# Mutating a minibinder along a methyltransferase strand

A lysine reached out from a helix at this site, placing a positive charge beside an exposed beta strand. It belonged to the target, a methyltransferase type 11 domain-containing protein from the TACK group, here paired with a 63-residue minibinder.

Target sequence: MPAKDTETLAKWYDALSKNYDELYSEEQGKKHAKVLQLLHNKAFKLIVDVGCGTGKLLGLICSQGQVSLGVDLSSQMLIKAKHRTTNTGIQLVRADASHLPFQDQVADGVTSVSMTESGSVSEKHFNELSRIATKDATLIMTIFDDKDQTSWKQPDETKLELVASFSNRERLYLLDGAKHRVMASSESSALV

Starting binder: MKLIEIDFHEENVSLEGKYDVESNRIYLKTKVTDKEKRKKLLKEARKVLKYFPKPVIEFIFDF

The predicted pose of the binder on its target:
């Protein structure tokens, strides 16, 4: 399975997209339900789903008044996502998660669930998710345990909260910036 | 040079964008001939593009 360059990787995922939802639907359902639980009663100006696949999760998250963007490297997955997200207000971007086209600190919601088959979230991917997220953003991501432990290891535990574990060595993490913002307000005065 | 593909879609019609990171330009293209649908698609595109680093917008409507 060649994964040395972005275009080859995208073609490989394109070939898999026709069967992907069928093969992993039970597992996706568990992850999506947990994500929805974590996002319950939150409202976003901009939410970005990095690795959106066919748009299933983002379709469940989107709401009126919210800008909802799906990002994926696979053209075939985005074709399916376009059909699923018609008339929802979701817009789609074909991009590498290591080089997102957004400004710093613009998304108050960021999700990255079951993105990549490489077994772990790379430092470049995490840095990009952190870069585009606002200081008070909600960030939800999964990280796969790496058998070789030769890649970037899990985030600092004081920053990301482990909230679920799933089969195939996948773990779900939450960074809820609103909790950190409340702590900062109690330590210093803030204008209302 | 990398081109990022963006699909702005509404009501079963779409506006295709190709964003050039190096030049900070986005090239917008559509087969939609209905002027009101074009305006709506462009309005939706601008809501998204404000989160990009203020790209120069180039229209390619003559296809």
């Amino acid at each position: 399975m060649p994964a040395k360059d972005t275009e080859t990787l995208a073609k490989w995922y394109d070939a898999l997209s026709k069967n992907y939802d069928e093969l992993y639907s039970e597992e996706q359902g568990k992850k999506h339900a947990k994500v929805l639980q974590l996002l319950h009663n939150k409202a976003f100006k901009l939410i970005v789903d990095v690795g959106c696949g066919t748009g299933k999760l983002l379709g469940l998250i989107c709401s009126q008044g919210q800008v909802s963007l799906g990002v994926d490297l696979s053209s075939q997955m985005l074709i399916k996502a376009k059909h699923r997200t018609t008339n929802t207000g979701i817009q789609l971007v074909r991009a590498d998660a290591s080089h997102l086209p957004f400004q710093d600190q613009v998304a108050d919601g960021v999700t990255s669930v079951s993105m990549t088959e490489s077994g772990s979230v790379s430092e470049k991917h995490f840095n990009e998710l952190s870069r585009i997220a606002t200081k008070d953003a909600t960030l939800i991501m999964t990280i796969f345990d790496d058998k070789d432990q030769t890649s970037w290891k899990q985030p600092d535990e004081t920053k990301l909260e482990l909230v679920a574990s799933f089969s195939n060595r996948e773990r779900l993490y939450l960074l809820d910036g609103a909790k950190h913002r409340v702590m900062a307000s109690s330590e210093s005065s803030a204008l209302v | 040079m990398k081109l990022i593909e963006i699909d702005f879609h509404e009501e079963n019609v779409s506006l295709e964008g190709k964003y050039d990171v190096e030049s900070n330009r986005i090239y917008l293209k559509t087969k939609v001939t209905d002027k009101e649908k074009r305006k709506k698609l462009l309005k939706e595109a601008r809501k998204v593009l404000k989160y990009f680093p203020k790209p120069v917008i180039e229209f390619i409507f003559d296809f």

That lysine, K82, touched the binder's D7, H9 and S14. The binder's first strand paired with the target's strand at L92 and R94, while its helix and following loop met the surface around target L69 and Q103. Every structure here, and every gain, loss or tie, was computed rather than measured.

## I to W at position 6, E to S at position 11

The predicted effect of this pair was strongly negative. In the binder's first strand, W6 still rested against target V93, but S11, in the next loop, lost the backbone hydrogen bond to target N87. Binder H9 also lost its bonds to target T85 and I90. The bulky tryptophan may have disturbed the strand, though neither mutation was tested alone.

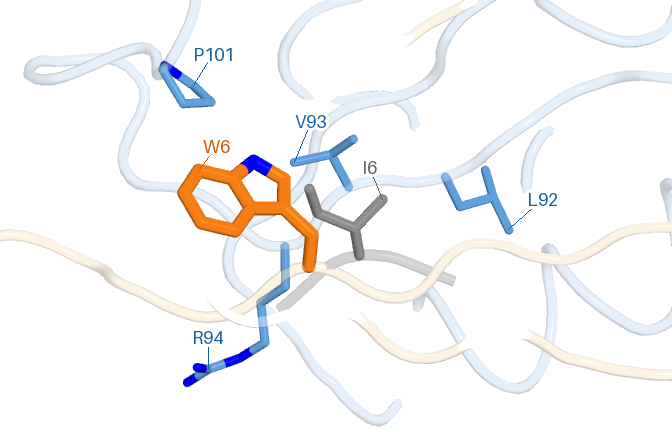
I to W at position 6, with the old side chain in gray, the new one in orange, and target residues including V93 and P101 in blue. Here and below, any dashes link polar atoms that lie close in one sampled model; a bond that most other predictions lack is treated as absent in the text.

## D to S at position 7, E to Y at position 11

This mutant had a roughly neutral predicted effect, so the starting design stayed. S7 replaced the salt bridge to target K82 with a hydrogen bond and kept its backbone pairing with target L92. Y11 gave up target N87 and found no lasting partner.

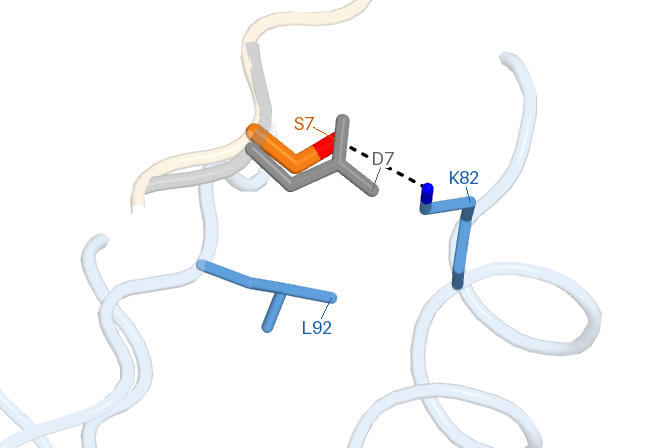
D to S at position 7, beside target K82 and L92.

## I to Q at position 6, D to E at position 7

Together these had a large negative predicted effect. The binder shifted, and both residues merely grazed target Q91, leaving their former partners V93, K82 and L92. A polar glutamine plausibly suited the valine poorly, but the longer acid could also have upset the strand pairing.

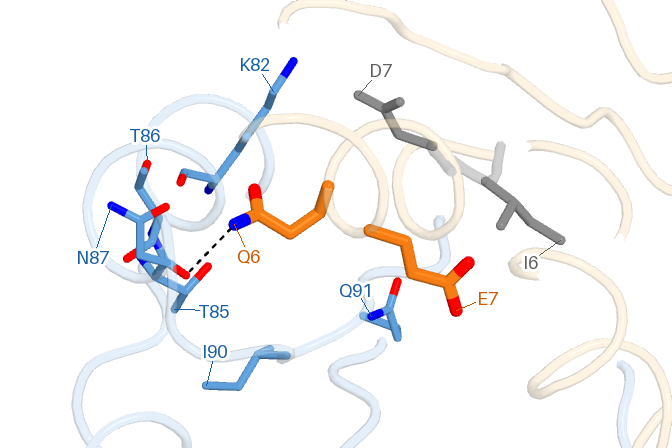
I to Q at position 6 and D to E at position 7 near target K82 and Q91, with the old binder laid onto the new pose.

## D to S at position 7

Alone, the serine was about neutral in the prediction and was not kept. Its backbone bond to target L92 survived, although binder H9 lost its bond to target T85. Binder E16 took over the salt bridge to target K82, which may explain why the aspartate was dispensable.

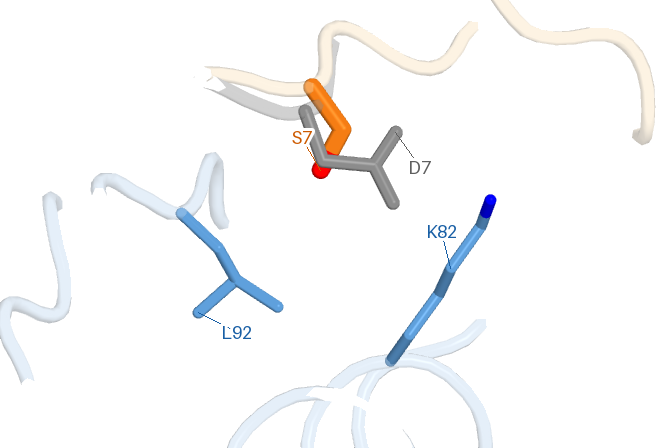
D to S at position 7, with target K82 and L92.

## F to Y at position 52, P to A at position 53

The predicted effect was sharply negative. In the loop after the binder's helix, F52 had lain against target P101 and F102, and P53 against Q103. The mutant could not be placed reliably. Burying a hydroxyl or losing proline's rigidity might each have been costly.

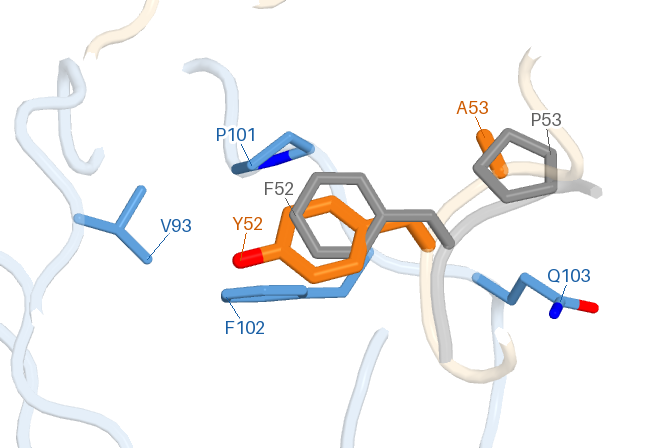
F to Y at position 52 and P to A at position 53, near target P101, F102 and Q103.

## E to N at position 11

This mutation had a positive predicted effect and gave the best design so far. N11 made the same backbone hydrogen bond to target N87 as E11 had, so the contacts did not explain the gain. Asparagine often suits turns and perhaps favored the loop's shape.

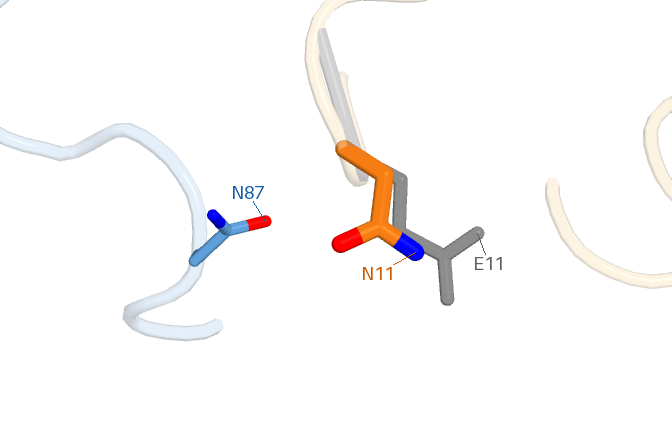
E to N at position 11, beside target N87.

## E to L at position 5, P to L at position 53

Against the N11 design, the predicted effect was strongly negative. L5 touched target V93 but lost both the salt bridge and the backbone bond to R94. L53 added contacts with target P101 and F102, while binder D7 and H9 lost polar links along the strand. The extra nonpolar packing apparently could not make up for those losses.

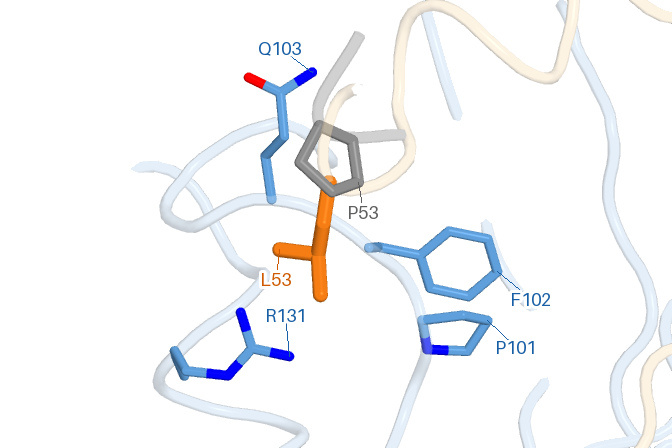
P to L at position 53, with target P101, F102, Q103 and R131.

## S to E at position 14

Here the predicted effect was negative. On the binder's second strand, E14 turned a hydrogen bond with target K82 into a salt bridge. However, binder E5 lost its bridge to target R94, and binder N11 its bond to target N87. Those losses may have outweighed the new charge pair.

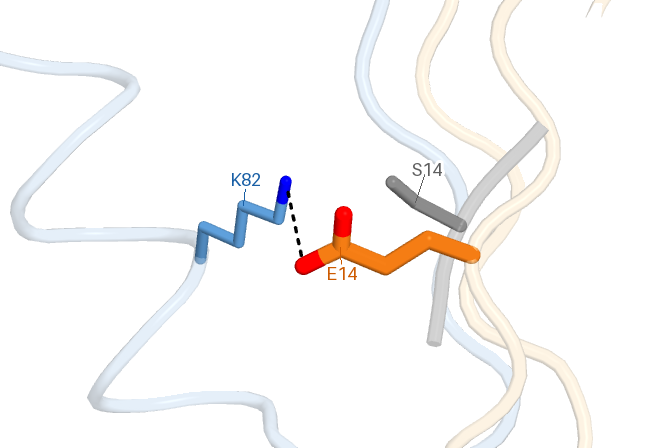
S to E at position 14, beside target K82.

## I to H at position 6

Histidine had a large negative predicted effect. I6 had packed against target V93, and without it the binder had no dependable placement. Along with the tryptophan and glutamine mutants, this suggested that the valine preferred a nonpolar neighbor of moderate size.

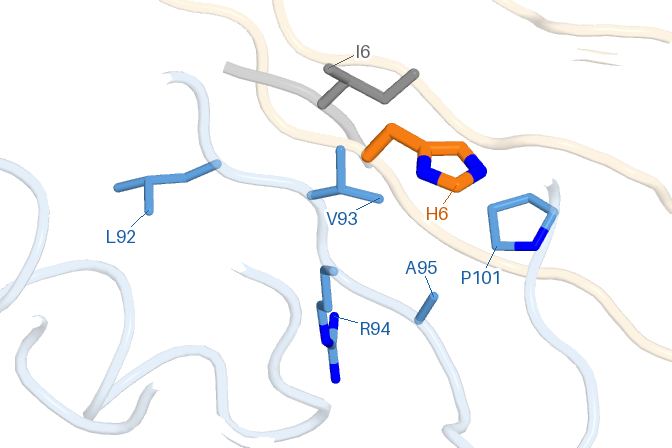
I to H at position 6, near target V93, A95 and P101.

## D to T at position 7, H to Q at position 9

The predicted effect was positive, and both mutations joined N11 in the best design so far. T7 kept its backbone bond to target L92 and still touched K82, whose salt bridge passed to binder E16. Q9 gave up histidine's packing against target K82 and L92 but hydrogen-bonded with T85, the backbone of I90 and, through its own backbone, Q91.

Binder N12 gained a bond to target T86 as N11 lost its bond to target N87. A flexible amide seemed well suited to this polar corner, although the credit belonged to the pair.

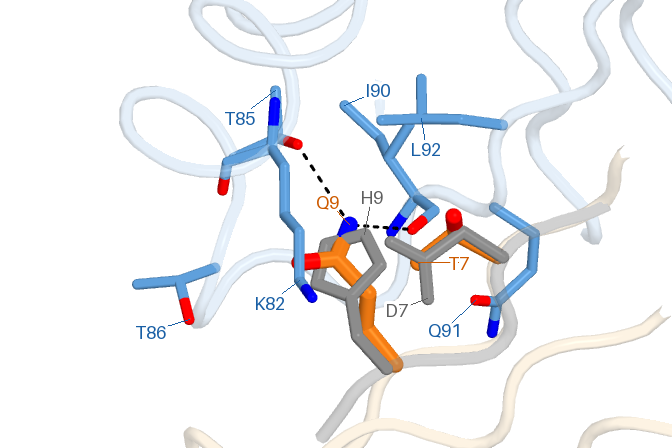
D to T at position 7 and H to Q at position 9, among target K82, T85, I90, Q91 and L92.

## K to I at position 18, I to D at position 60

These mutations were positive in their predicted effect, and both were carried forward. Neither position 18, on the binder's second strand, nor position 60, in a loop, touched the target consistently before or after. The contacts offered no explanation, though an effect on the binder's own fold or charge was possible.

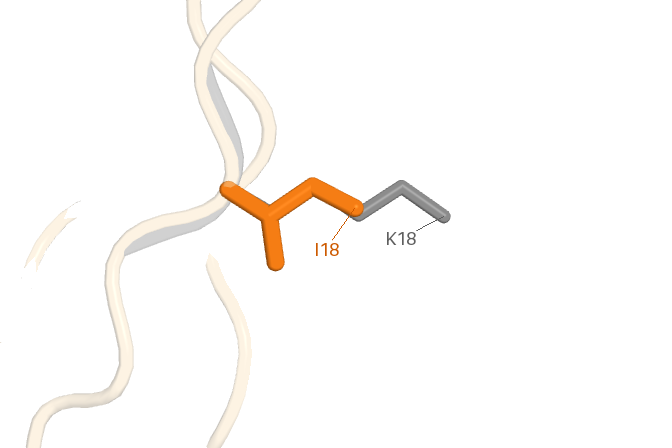
K to I at position 18, with no target residue near enough to draw.

## F to L at position 8, Q to Y at position 9

A strongly negative predicted effect followed. Position 8 only brushed target Q91 with either side chain. Y9 leaned on target K82 and L92 but lost glutamine's hydrogen bonds, and binder N12 and S14 lost theirs too. The ring may have disrupted this polar network, though L8 could have contributed.

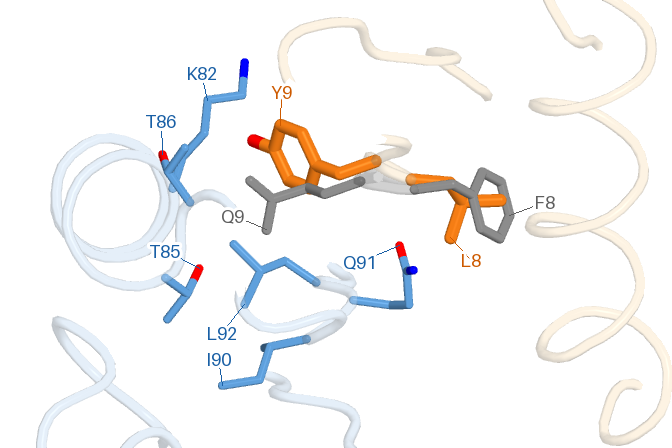
F to L at position 8 and Q to Y at position 9, near target K82, T85, Q91 and L92.

## F to H at position 52

The predicted effect of this single change was heavily negative. No reliable arrangement emerged to replace the one in which F52 met target P101 and F102. Histidine's smaller, more polar ring was probably a poor match for that hydrophobic patch.

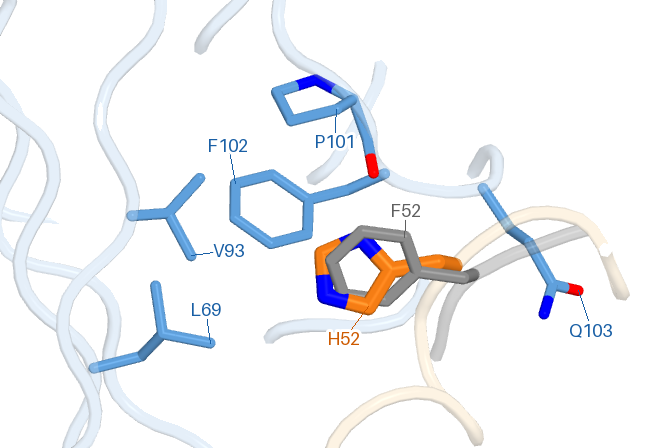
F to H at position 52, among target L69, V93, P101 and F102.

## S to E at position 14, F to W at position 52

For this pair, the predicted effect was negative. W52 kept phenylalanine's contacts and also reached target L69 and V93. E14 formed a salt bridge with target K82, but binder E16 and T7 lost their hold on that lysine. Since E14 had been unfavorable alone in an earlier design, tryptophan was not necessarily to blame.

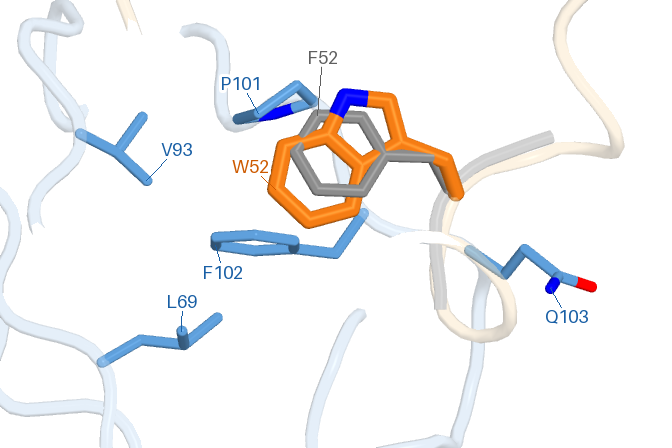
F to W at position 52, among target L69, V93, P101 and F102.

## T to A at position 7, Y to A at position 51

The alanines had a large negative predicted effect. Both kept their backbone bonds, but A7 no longer touched target K82. At the end of the binder's helix, A51 touched target F102 in place of the patch that tyrosine had covered, formed by L46, V67 and V106. Uncovering that patch was a likely cost, although it was not tested separately.

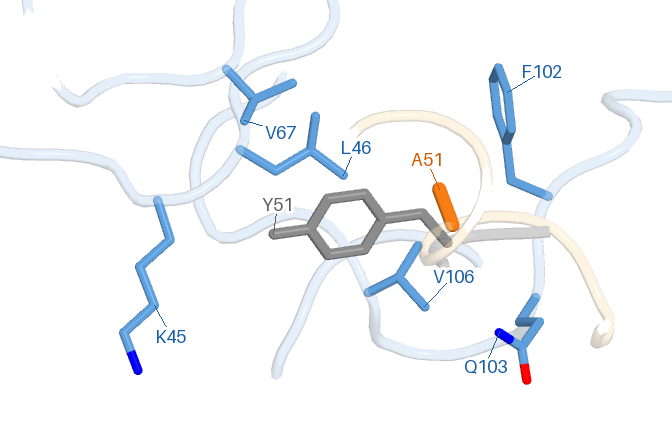
Y to A at position 51, with target L46, V67, F102 and V106.

## K to S at position 50

The predicted effect was essentially neutral, and the mutation was not kept. This helix position bonded to target Q103 through its backbone, which serine could also do. A new contact between binder K47 and target V67 brought no evident benefit.

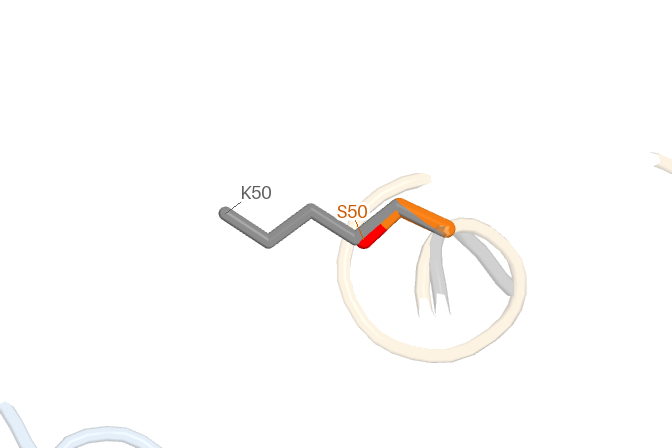
K to S at position 50, with no target residue close enough to show.

## The resulting design

The best design overall carried E to N at position 11, D to T at position 7, H to Q at position 9, K to I at position 18 and I to D at position 60. Relative to the start, their combined predicted effect was strongly positive, and the interface was modelled with confidence.

Final binder: MKLIEITFQENNVSLEGIYDVESNRIYLKTKVTDKEKRKKLLKEARKVLKYFPKPVIEFDFDF

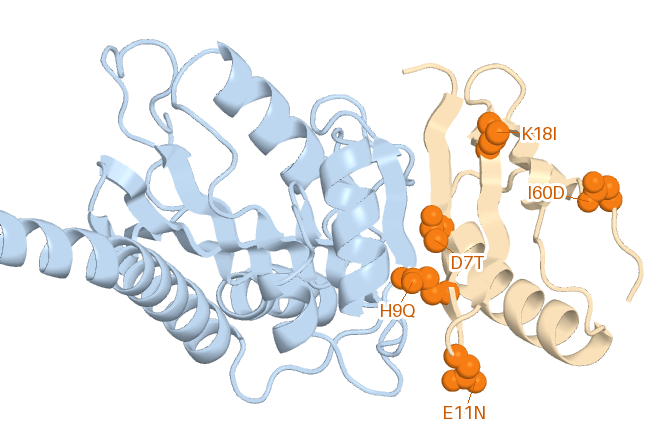
The final complex, with the target in pale blue, the binder in pale orange and the changed side chains as orange spheres.

## What this target wanted from a binder

The predictions favored a strand whose backbone paired with target R94 and L92 at binder positions 5 and 7. Along it, the best design kept an acid at position 5 for target R94 and isoleucine at position 6 for target V93. Position 7 tolerated a small polar residue, with binder E16 able to supply the charge for target K82. Amides at binder positions 9, 11 and 12 suited the polar end of the site.

At the other end, the predictions favored aromatic packing, with binder Y51 over target L46, V67 and V106, and binder F52 against target P101 and F102. They disfavored histidine at position 6 or 52 and glutamate at position 14. On the less direct evidence of paired mutations, they also argued against tryptophan or glutamine at position 6, tyrosine at position 9, shrinking Y51, and replacing E5 or P53.